The target is the DNA-binding protein Fis from Buchnera aphidicola subsp. Schizaphis graminum.

Target sequence: MSEESMDTGFLVINTKDKQDKTVKKPLRILIKKSLENYFLHLDKSQCVSNLYQLVLSELEQPLLDIIMQHTRGNQTRAASIMGINRSTLRKKLKRYGMN

Starting nanobody, numbered sequentially along the chain: EVQLVESGGGLVQPGGSLRLSCAASGFDDFLYSSIHWVRRAPGKGEELVARIEILRGDTYYADSVKGRFTISADISKNTAYLQMNSLRVEDTAVYYCAREPPAAGLRYRSEPELHWGQGTLVTVSS

Predicted starting complex, target first:
Amino acid sequence: MSEESMDTGFLVINTKDKQDKTVKKPLRILIKKSLENYFLHLDKSQCVSNLYQLVLSELEQPLLDIIMQHTRGNQTRAASIMGINRSTLRKKLKRYGMN
Amino acid sequence: EVQLVESGGGLVQPGGSLRLSCAASGFDDFLYSSIHWVRRAPGKGEELVARIEILRGDTYYADSVKGRFTISADISKNTAYLQMNSLRVEDTAVYYCAREPPAAGLRYRSEPELHWGQGTLVTVSS
């Protein structure tokens, strides 16, 4: 499988439509749909004050989990792959109890 | 250095109300924590009364307090609250606040060590 494939939109998810056909959708479309459903089912009495961090945590947790598995716990290599400095990585790991 | 300070306990008549507070300090991850209210009546074991996962706002209540107690948090004050309405004699207990740190990742799975406050006494009596 060549990395030169033009359809490698690395965050593309296969999903099913209503006719149970496999459809490729960018992850960003699924996130938007999830947010639309969140607001649709929001209790009127709920105060929404943490949405940015809530949404960000849904991405950061699986990303950190997979990268730390891939690097077998090597934080220096994990930070390099993620394109962030090691101190930033450690802060994020502590935030989610992965340290 | 992690501190949880409960307040708001006292003596109240049946049917009355109290609001307990749990002020947290000494850590940067309050938003990502869960806060537990646990009570211990004389001669009885611990009962988880209520829990809030602060970031998501998800709550749990014991069946014995559903509809009467409300757990909440004020992130700007690093404080969790337990609003206790329609109090009964059976609610008499020492109420403890406990902080559950964020869950460990796959490779660091261990039971999280809760951080406990000192407790505040609630007495419901005529």
């Amino acid at each position: 499988m060549s990395e030169e494939s033009m359809d490698t939109g690395f965050l593309v998810i296969n999903t099913k439509d209503k006719q149970d056909k496999t459809v490729k959708k960018p992850l960003r479309i699924l996130i938007k749909k999830s947010l639309e459903n969140y607001f649709l089912h929001l209790d009127k009495s709920q105060c929404v004050s943490n949405l940015y961090q809530l949404v960000l945590s849904e991405l950061e947790q699986p990303l950190l989990d997979i990268i730390m598995q891939h690097t077998r716990g090597n934080q220096t290599r994990a930070a390099s792959i993620m394109g962030i400095n090691r101190s930033t990585l450690r802060k994020k790991l502590k935030r989610y109890g992965m340290n | 250095e992690v501190q949880l300070v409960e307040s708001g306990g006292g003596l109240v008549q049946p049917g009355g109300s109290l609001r307990l507070s749990c002020a947290a300090s000494g850590f940067d991850d309050f938003l990502y924590s869960s806060i537990h209210w646990v009570r211990r009546a004389p001669g009885k074991g611990e009962e988880l009364v209520a829990r809030i996962e602060i970031l998501r706002g998800d709550t749990y209540y014991a069946d014995s307090v559903k509809g009467r107690f409300t757990i909440s948090a004020d992130i700007s004050k690093n404080t969790a609250y337990l609003q206790m309405n329609s109090l009964r004699v059976e609610d008499t207990a020492v109420y403890y606040c406990a902080r559950e740190p964020p869950a460990a990742g796959l490779r660091y799975r261990s039971e999280p060590e809760l951080h406990w406050g000192q407790g505040t006494l609630v007495t419901v009596s005529s």

Every structure and every verdict on binding here came from prediction rather than measurement.

## Mutant 1: position 104

Changing A to E at position 104, in the binder's CDR3, made the modelled interaction slightly weaker, so alanine stayed. Its backbone had hydrogen bonded to that of Fis G97. The mutant could not be placed reliably, leaving the glutamate's role unclear.

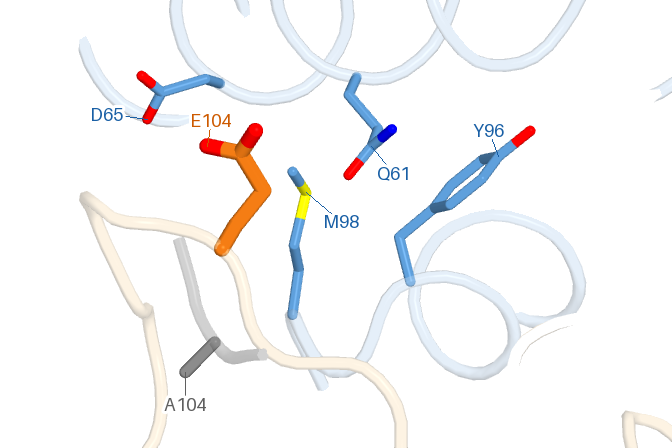
A to E at position 104, old binder overlaid on the new pose, with the old side chain gray, the new orange, and Fis Q61, D65, Y96 and M98 blue. Dashes in these pictures mark polar contacts in a single prediction; the discussion ignores those that don't recur across predictions.

## Mutant 2: position 56

With R to H at position 56, in CDR2, the binder underperformed the starting design in silico and was dropped. Arginine had rested against Fis L54 and formed a salt bridge with Fis E58. Histidine, shorter and mostly neutral, probably could not replace that pairing, though no dependable pose emerged.

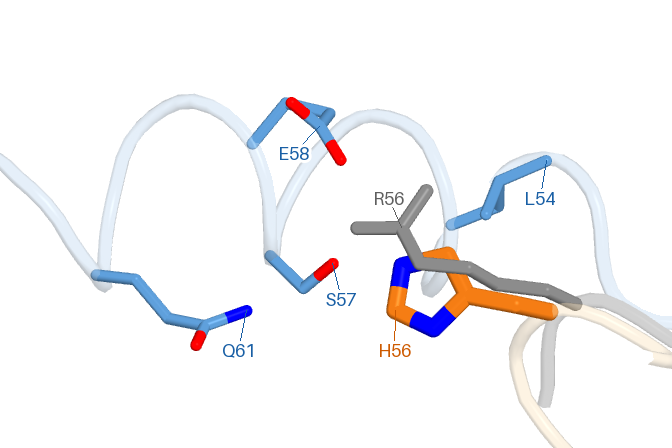
R to H at position 56, with Fis L54, S57, E58 and Q61.

## Mutant 3: positions 55, 58 and 103

Together, L to I at position 55, D to S at position 58 and A to G at position 103 left predicted binding about level, and none was kept. Isoleucine preserved leucine's contacts with Fis Q53 and L54, position 58 stayed disengaged, and position 103 still only grazed the target. Contacts shifted elsewhere without net benefit.

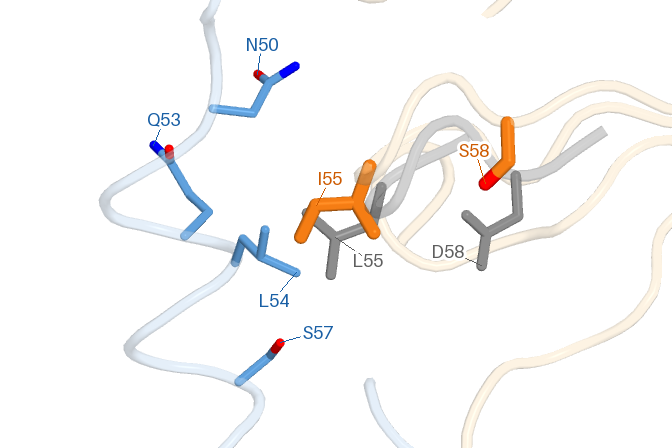
L to I at position 55 and D to S at position 58, with Fis N50, Q53, L54 and S57.

## Mutant 4: positions 32, 55 and 56

This mutant combined Y to E at position 32, L to N at position 55 and R to N at position 56. By the model it was less likely to bind, and it was discarded. In CDR1, Y32 had lain against Fis R95 and Y96, while both CDR2 residues had covered Fis L54. Losing nonpolar contact plausibly hurt, but the pose was uncertain and no single change could be blamed.

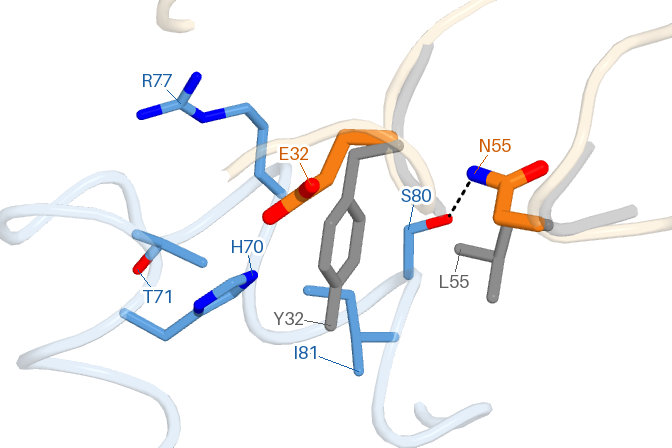
Y to E at position 32 and L to N at position 55, old binder overlaid, with Fis H70, T71, R77, S80 and I81.

## Mutant 5: positions 55, 102 and 107

L to A at position 55, P to E at position 102 and R to W at position 107 jointly weakened the modelled interaction and were rejected. Binder L55 had touched Fis Q53 and L54, and binder P102 had touched Fis R95 and Y96; the arginine had no regular partner. Either patch may have suffered, but there was no trustworthy pose to check.

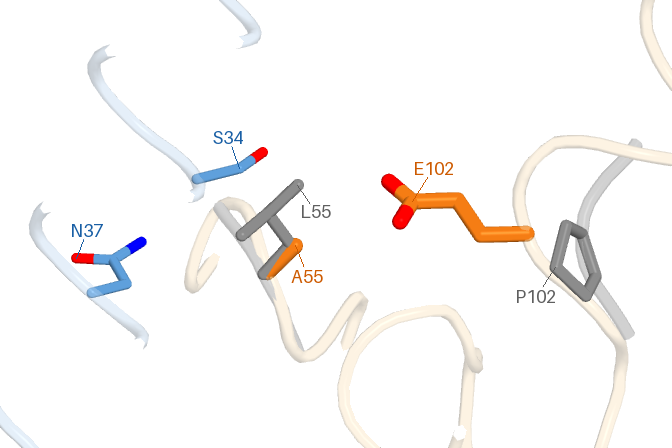
L to A at position 55 and P to E at position 102, old binder overlaid, with Fis S34 and N37.

## Mutant 6: position 53

E to D at position 53 made no real difference in silico and was not adopted. Neither acid engaged Fis consistently from this CDR2 site. Nearby gains and losses apparently balanced: binder Y108 reached Fis M68, for example, while binder L31 left Fis N50.

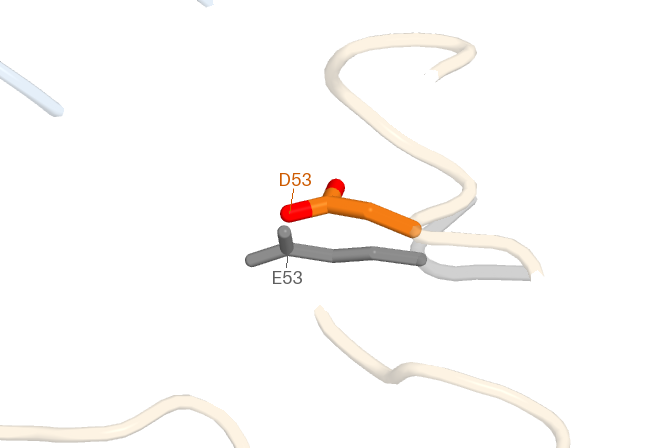
E to D at position 53, with no Fis residue close enough to draw.

## Mutant 7: position 107

After R to G at position 107, the model rated binding about as likely as before, and arginine stayed. Neither residue made lasting contact with Fis, which suggests this CDR3 side chain was contributing little in the starting design.

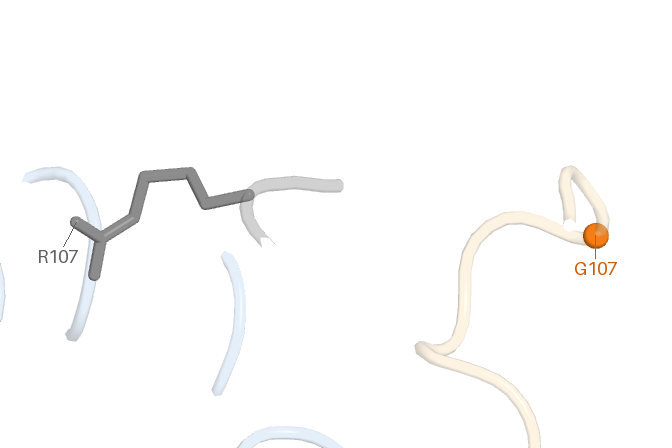
R to G at position 107, old binder overlaid, with no Fis residue in drawing range.

## Mutant 8: position 55

The mutant with L to V at position 55 underperformed in silico and was set aside. It had no reliable pose, but valine is a carbon smaller than leucine and may have fallen short of Fis Q53 and L54. Branching near the backbone seems a poorer explanation, since isoleucine shares it and was tolerated in mutant 3.

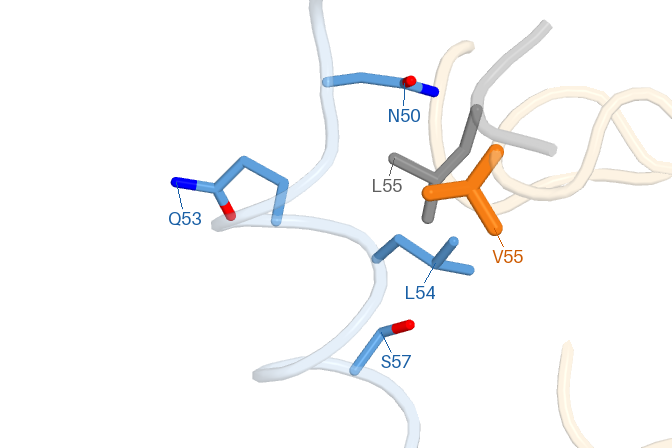
L to V at position 55, with Fis N50, Q53, L54 and S57.

## Mutant 9: position 104

Changing A to S at position 104 strengthened the modelled interaction, making this the best design so far. Where alanine had bonded to the backbone of Fis G97, serine made a backbone hydrogen bond with Fis Y96, hydrogen bonded to Fis Q61 and touched Fis M98.

Further along CDR3, L106 settled against Fis Q61 and P62, and binder R107 gained a salt bridge with Fis D65. A small hydroxyl-bearing side chain seems to have helped seat the whole loop.

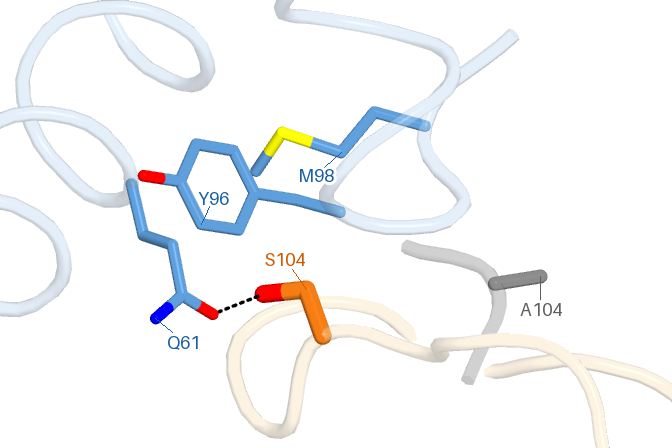
A to S at position 104, old binder overlaid, with Fis Q61, Y96 and M98.

## Mutant 10: position 56

Added to the S104 design, R to Y at position 56 made binding far less likely by the model, and was not kept. A neutral tyrosine cannot form arginine's salt bridge with Fis E58. Presumably nothing in this background compensated, although the mutant's placement was too uncertain to tell.

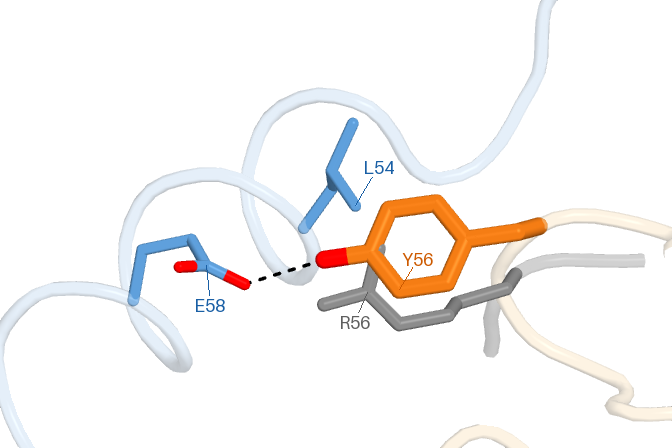
R to Y at position 56, with Fis L54 and E58.

## Mutant 11: positions 56, 57 and 107

Next came R to Y at position 56, G to N at position 57 and R to G at position 107. The modelled interaction became far weaker, and the S104 design stood. Binder G57 had no regular partner, but the arginines had paired with Fis E58 and D65. Losing both bridges may have contributed; no convincing pose was found.

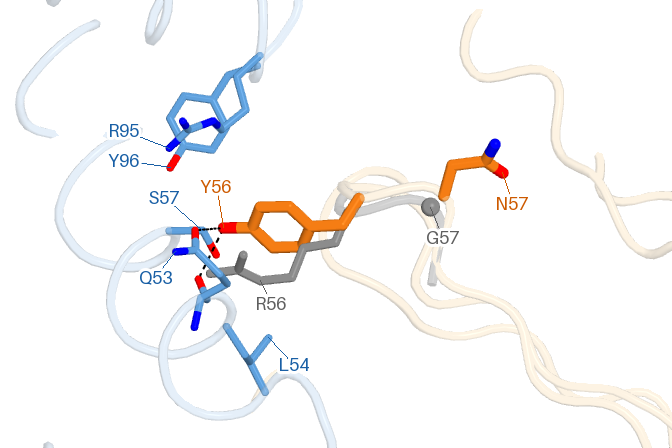
R to Y at position 56 and G to N at position 57, old binder overlaid, with Fis Q53, L54, S57, R95 and Y96.

## Mutant 12: position 107

On its own, R to G at position 107 underperformed the best design so far in silico and was dropped. Arginine had bridged to Fis D65 and leaned on Fis M98, whereas glycine only brushed that aspartate. Binder S104 also lost its contacts with Fis Y96 and M98. The change had been harmless in mutant 7, so serine had apparently given the arginine a job.

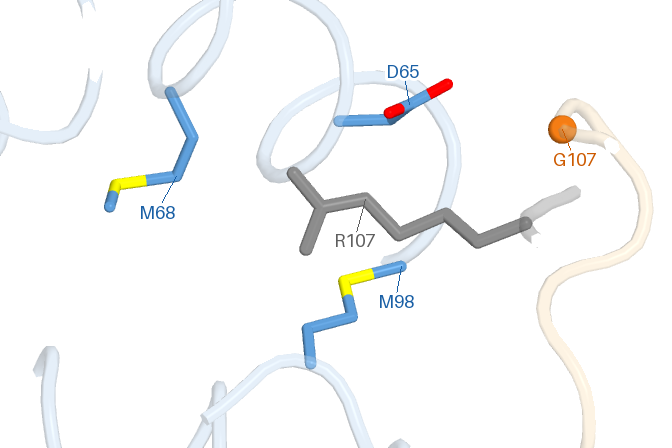
R to G at position 107, with Fis D65, M68 and M98.

## Mutant 13: position 111

Reversing a CDR3 charge, E to R at position 111, left the modelled interaction essentially unchanged and was not carried forward. Neither residue held onto Fis. Binder R107 lost its bridge to Fis D65, perhaps offset by binder R109 bonding to the backbone of Fis G97.

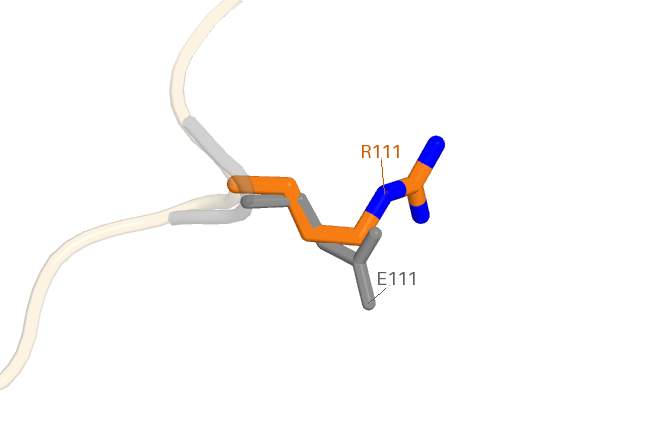
E to R at position 111, with no Fis residue near enough to show.

## Mutant 14: positions 32, 54 and 103

With Y to N at position 32, I to Y at position 54 and A to L at position 103, the binder underperformed badly in silico and was discarded. It lost the ring that met Fis R95 and Y96. It also gained bulk at binder position 54, whose backbone had bonded to Fis N50, and at 103, which had skimmed Fis Y96 and G97. No firm pose emerged, and the effects could not be separated.

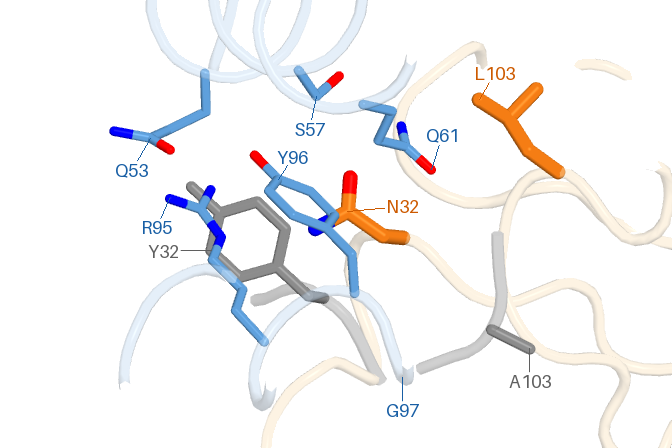
Y to N at position 32 and A to L at position 103, with Fis Q53, S57, Q61, R95, Y96 and G97.

## Mutant 15: positions 32, 55 and 103

Y to H at position 32, L to N at position 55 and A to Y at position 103 gave a much weaker modelled interaction and were rejected. The pose was unresolved. As in mutant 4, the binder gave up Y32 and L55, hinting that their packing mattered, though crowding at position 103 was also possible.

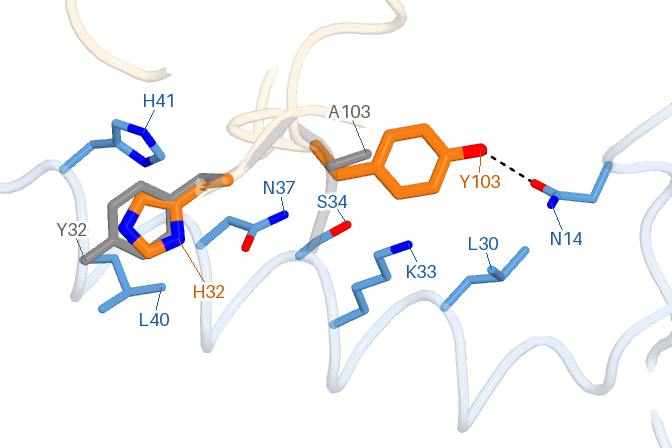
A to Y at position 103 and Y to H at position 32, old binder overlaid, with Fis residues including K33, S34, N37 and H41.

## Mutant 16: positions 56, 102 and 107

This mutant combined R to Y at position 56, P to I at position 102 and R to G at position 107. It slightly outperformed the S104 design in silico and became the best design so far.

The pose shifted. Binder Y56 kept contact with Fis L54 and traded the bridge to Fis E58 for a hydrogen bond to Fis Q61. Isoleucine retained proline's contact with Fis Y96 but not R95, which binder D29 now met. Glycine only skimmed Fis D65 and M98, and binder S104 lost Fis Y96 and M98. Since the other two changes had each hurt alone, I102 may have allowed an arrangement that suited them.

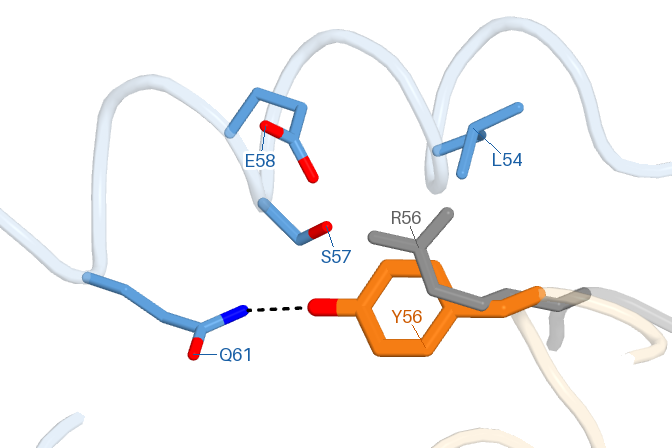
R to Y at position 56, with Fis L54, S57, E58 and Q61.

## Mutant 17: position 57

Adding G to N at position 57 made binding more likely by the model, and the change was kept. Neither residue touched Fis consistently, so direct contacts do not explain the gain. The effect may have been indirect: binder L106 gained contact with Fis Q61, P62 and D65, while binder A103 left Fis Y96.

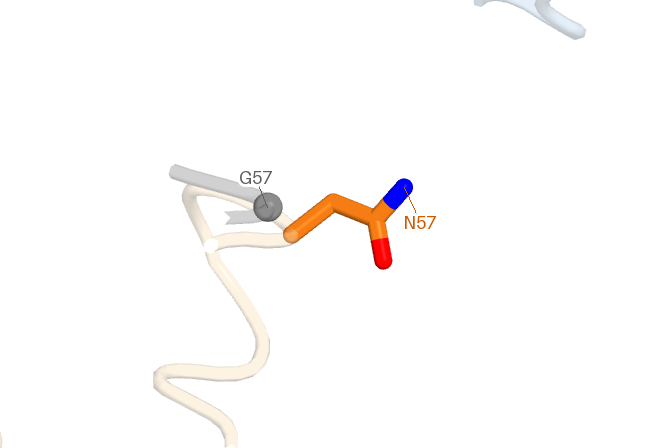
G to N at position 57, with no Fis residue close enough to draw.

## The resulting design

The best design overall was mutant 17: EVQLVESGGGLVQPGGSLRLSCAASGFDDFLYSSIHWVRRAPGKGEELVARIEILYNDTYYADSVKGRFTISADISKNTAYLQMNSLRVEDTAVYYCAREPIASGLGYRSEPELHWGQGTLVTVSS

It carried Y56, N57, I102, S104 and G107 and far outperformed the start in silico, with moderate confidence in its predicted interface. It differed from mutant 11 only by isoleucine in place of proline at position 102, making that change decisive in this background.

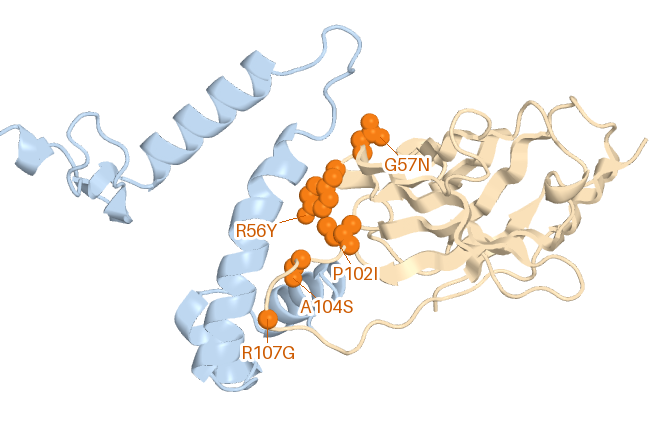
The final complex, with Fis pale blue, the binder pale orange and the changed side chains as orange spheres.

## What Fis wants from a binder

The predictions favored covering two helical patches of Fis. Binder L31, L55 and Y56 covered the one around Fis N50, Q53 and L54, with a leucine-sized aliphatic residue preferred at 55. The binder's aromatic Y32 and aliphatic I102 covered the one at Fis R95 and Y96, where its acidic D29 paired with the arginine.

CDR3 extended the interface through the nonpolar surfaces of L106 and Y108, lying along Fis Q61 to Q69. Its backbone bonded from G107 and Y108 to Fis D65, and from S110 to Fis G97. Small, polar S104 and binder N57 each helped when introduced, though neither was a main contact in the end.

The models argued against shrinking binder L55 or placing glutamate at 104, and less directly against replacing Y32, which was changed only in combinations. Above all, they favored choosing binder positions 56, 102 and 107 together: alongside S104, proline at 102 called for both salt-bridging arginines, while Y56 and G107 paid off only in the company of I102.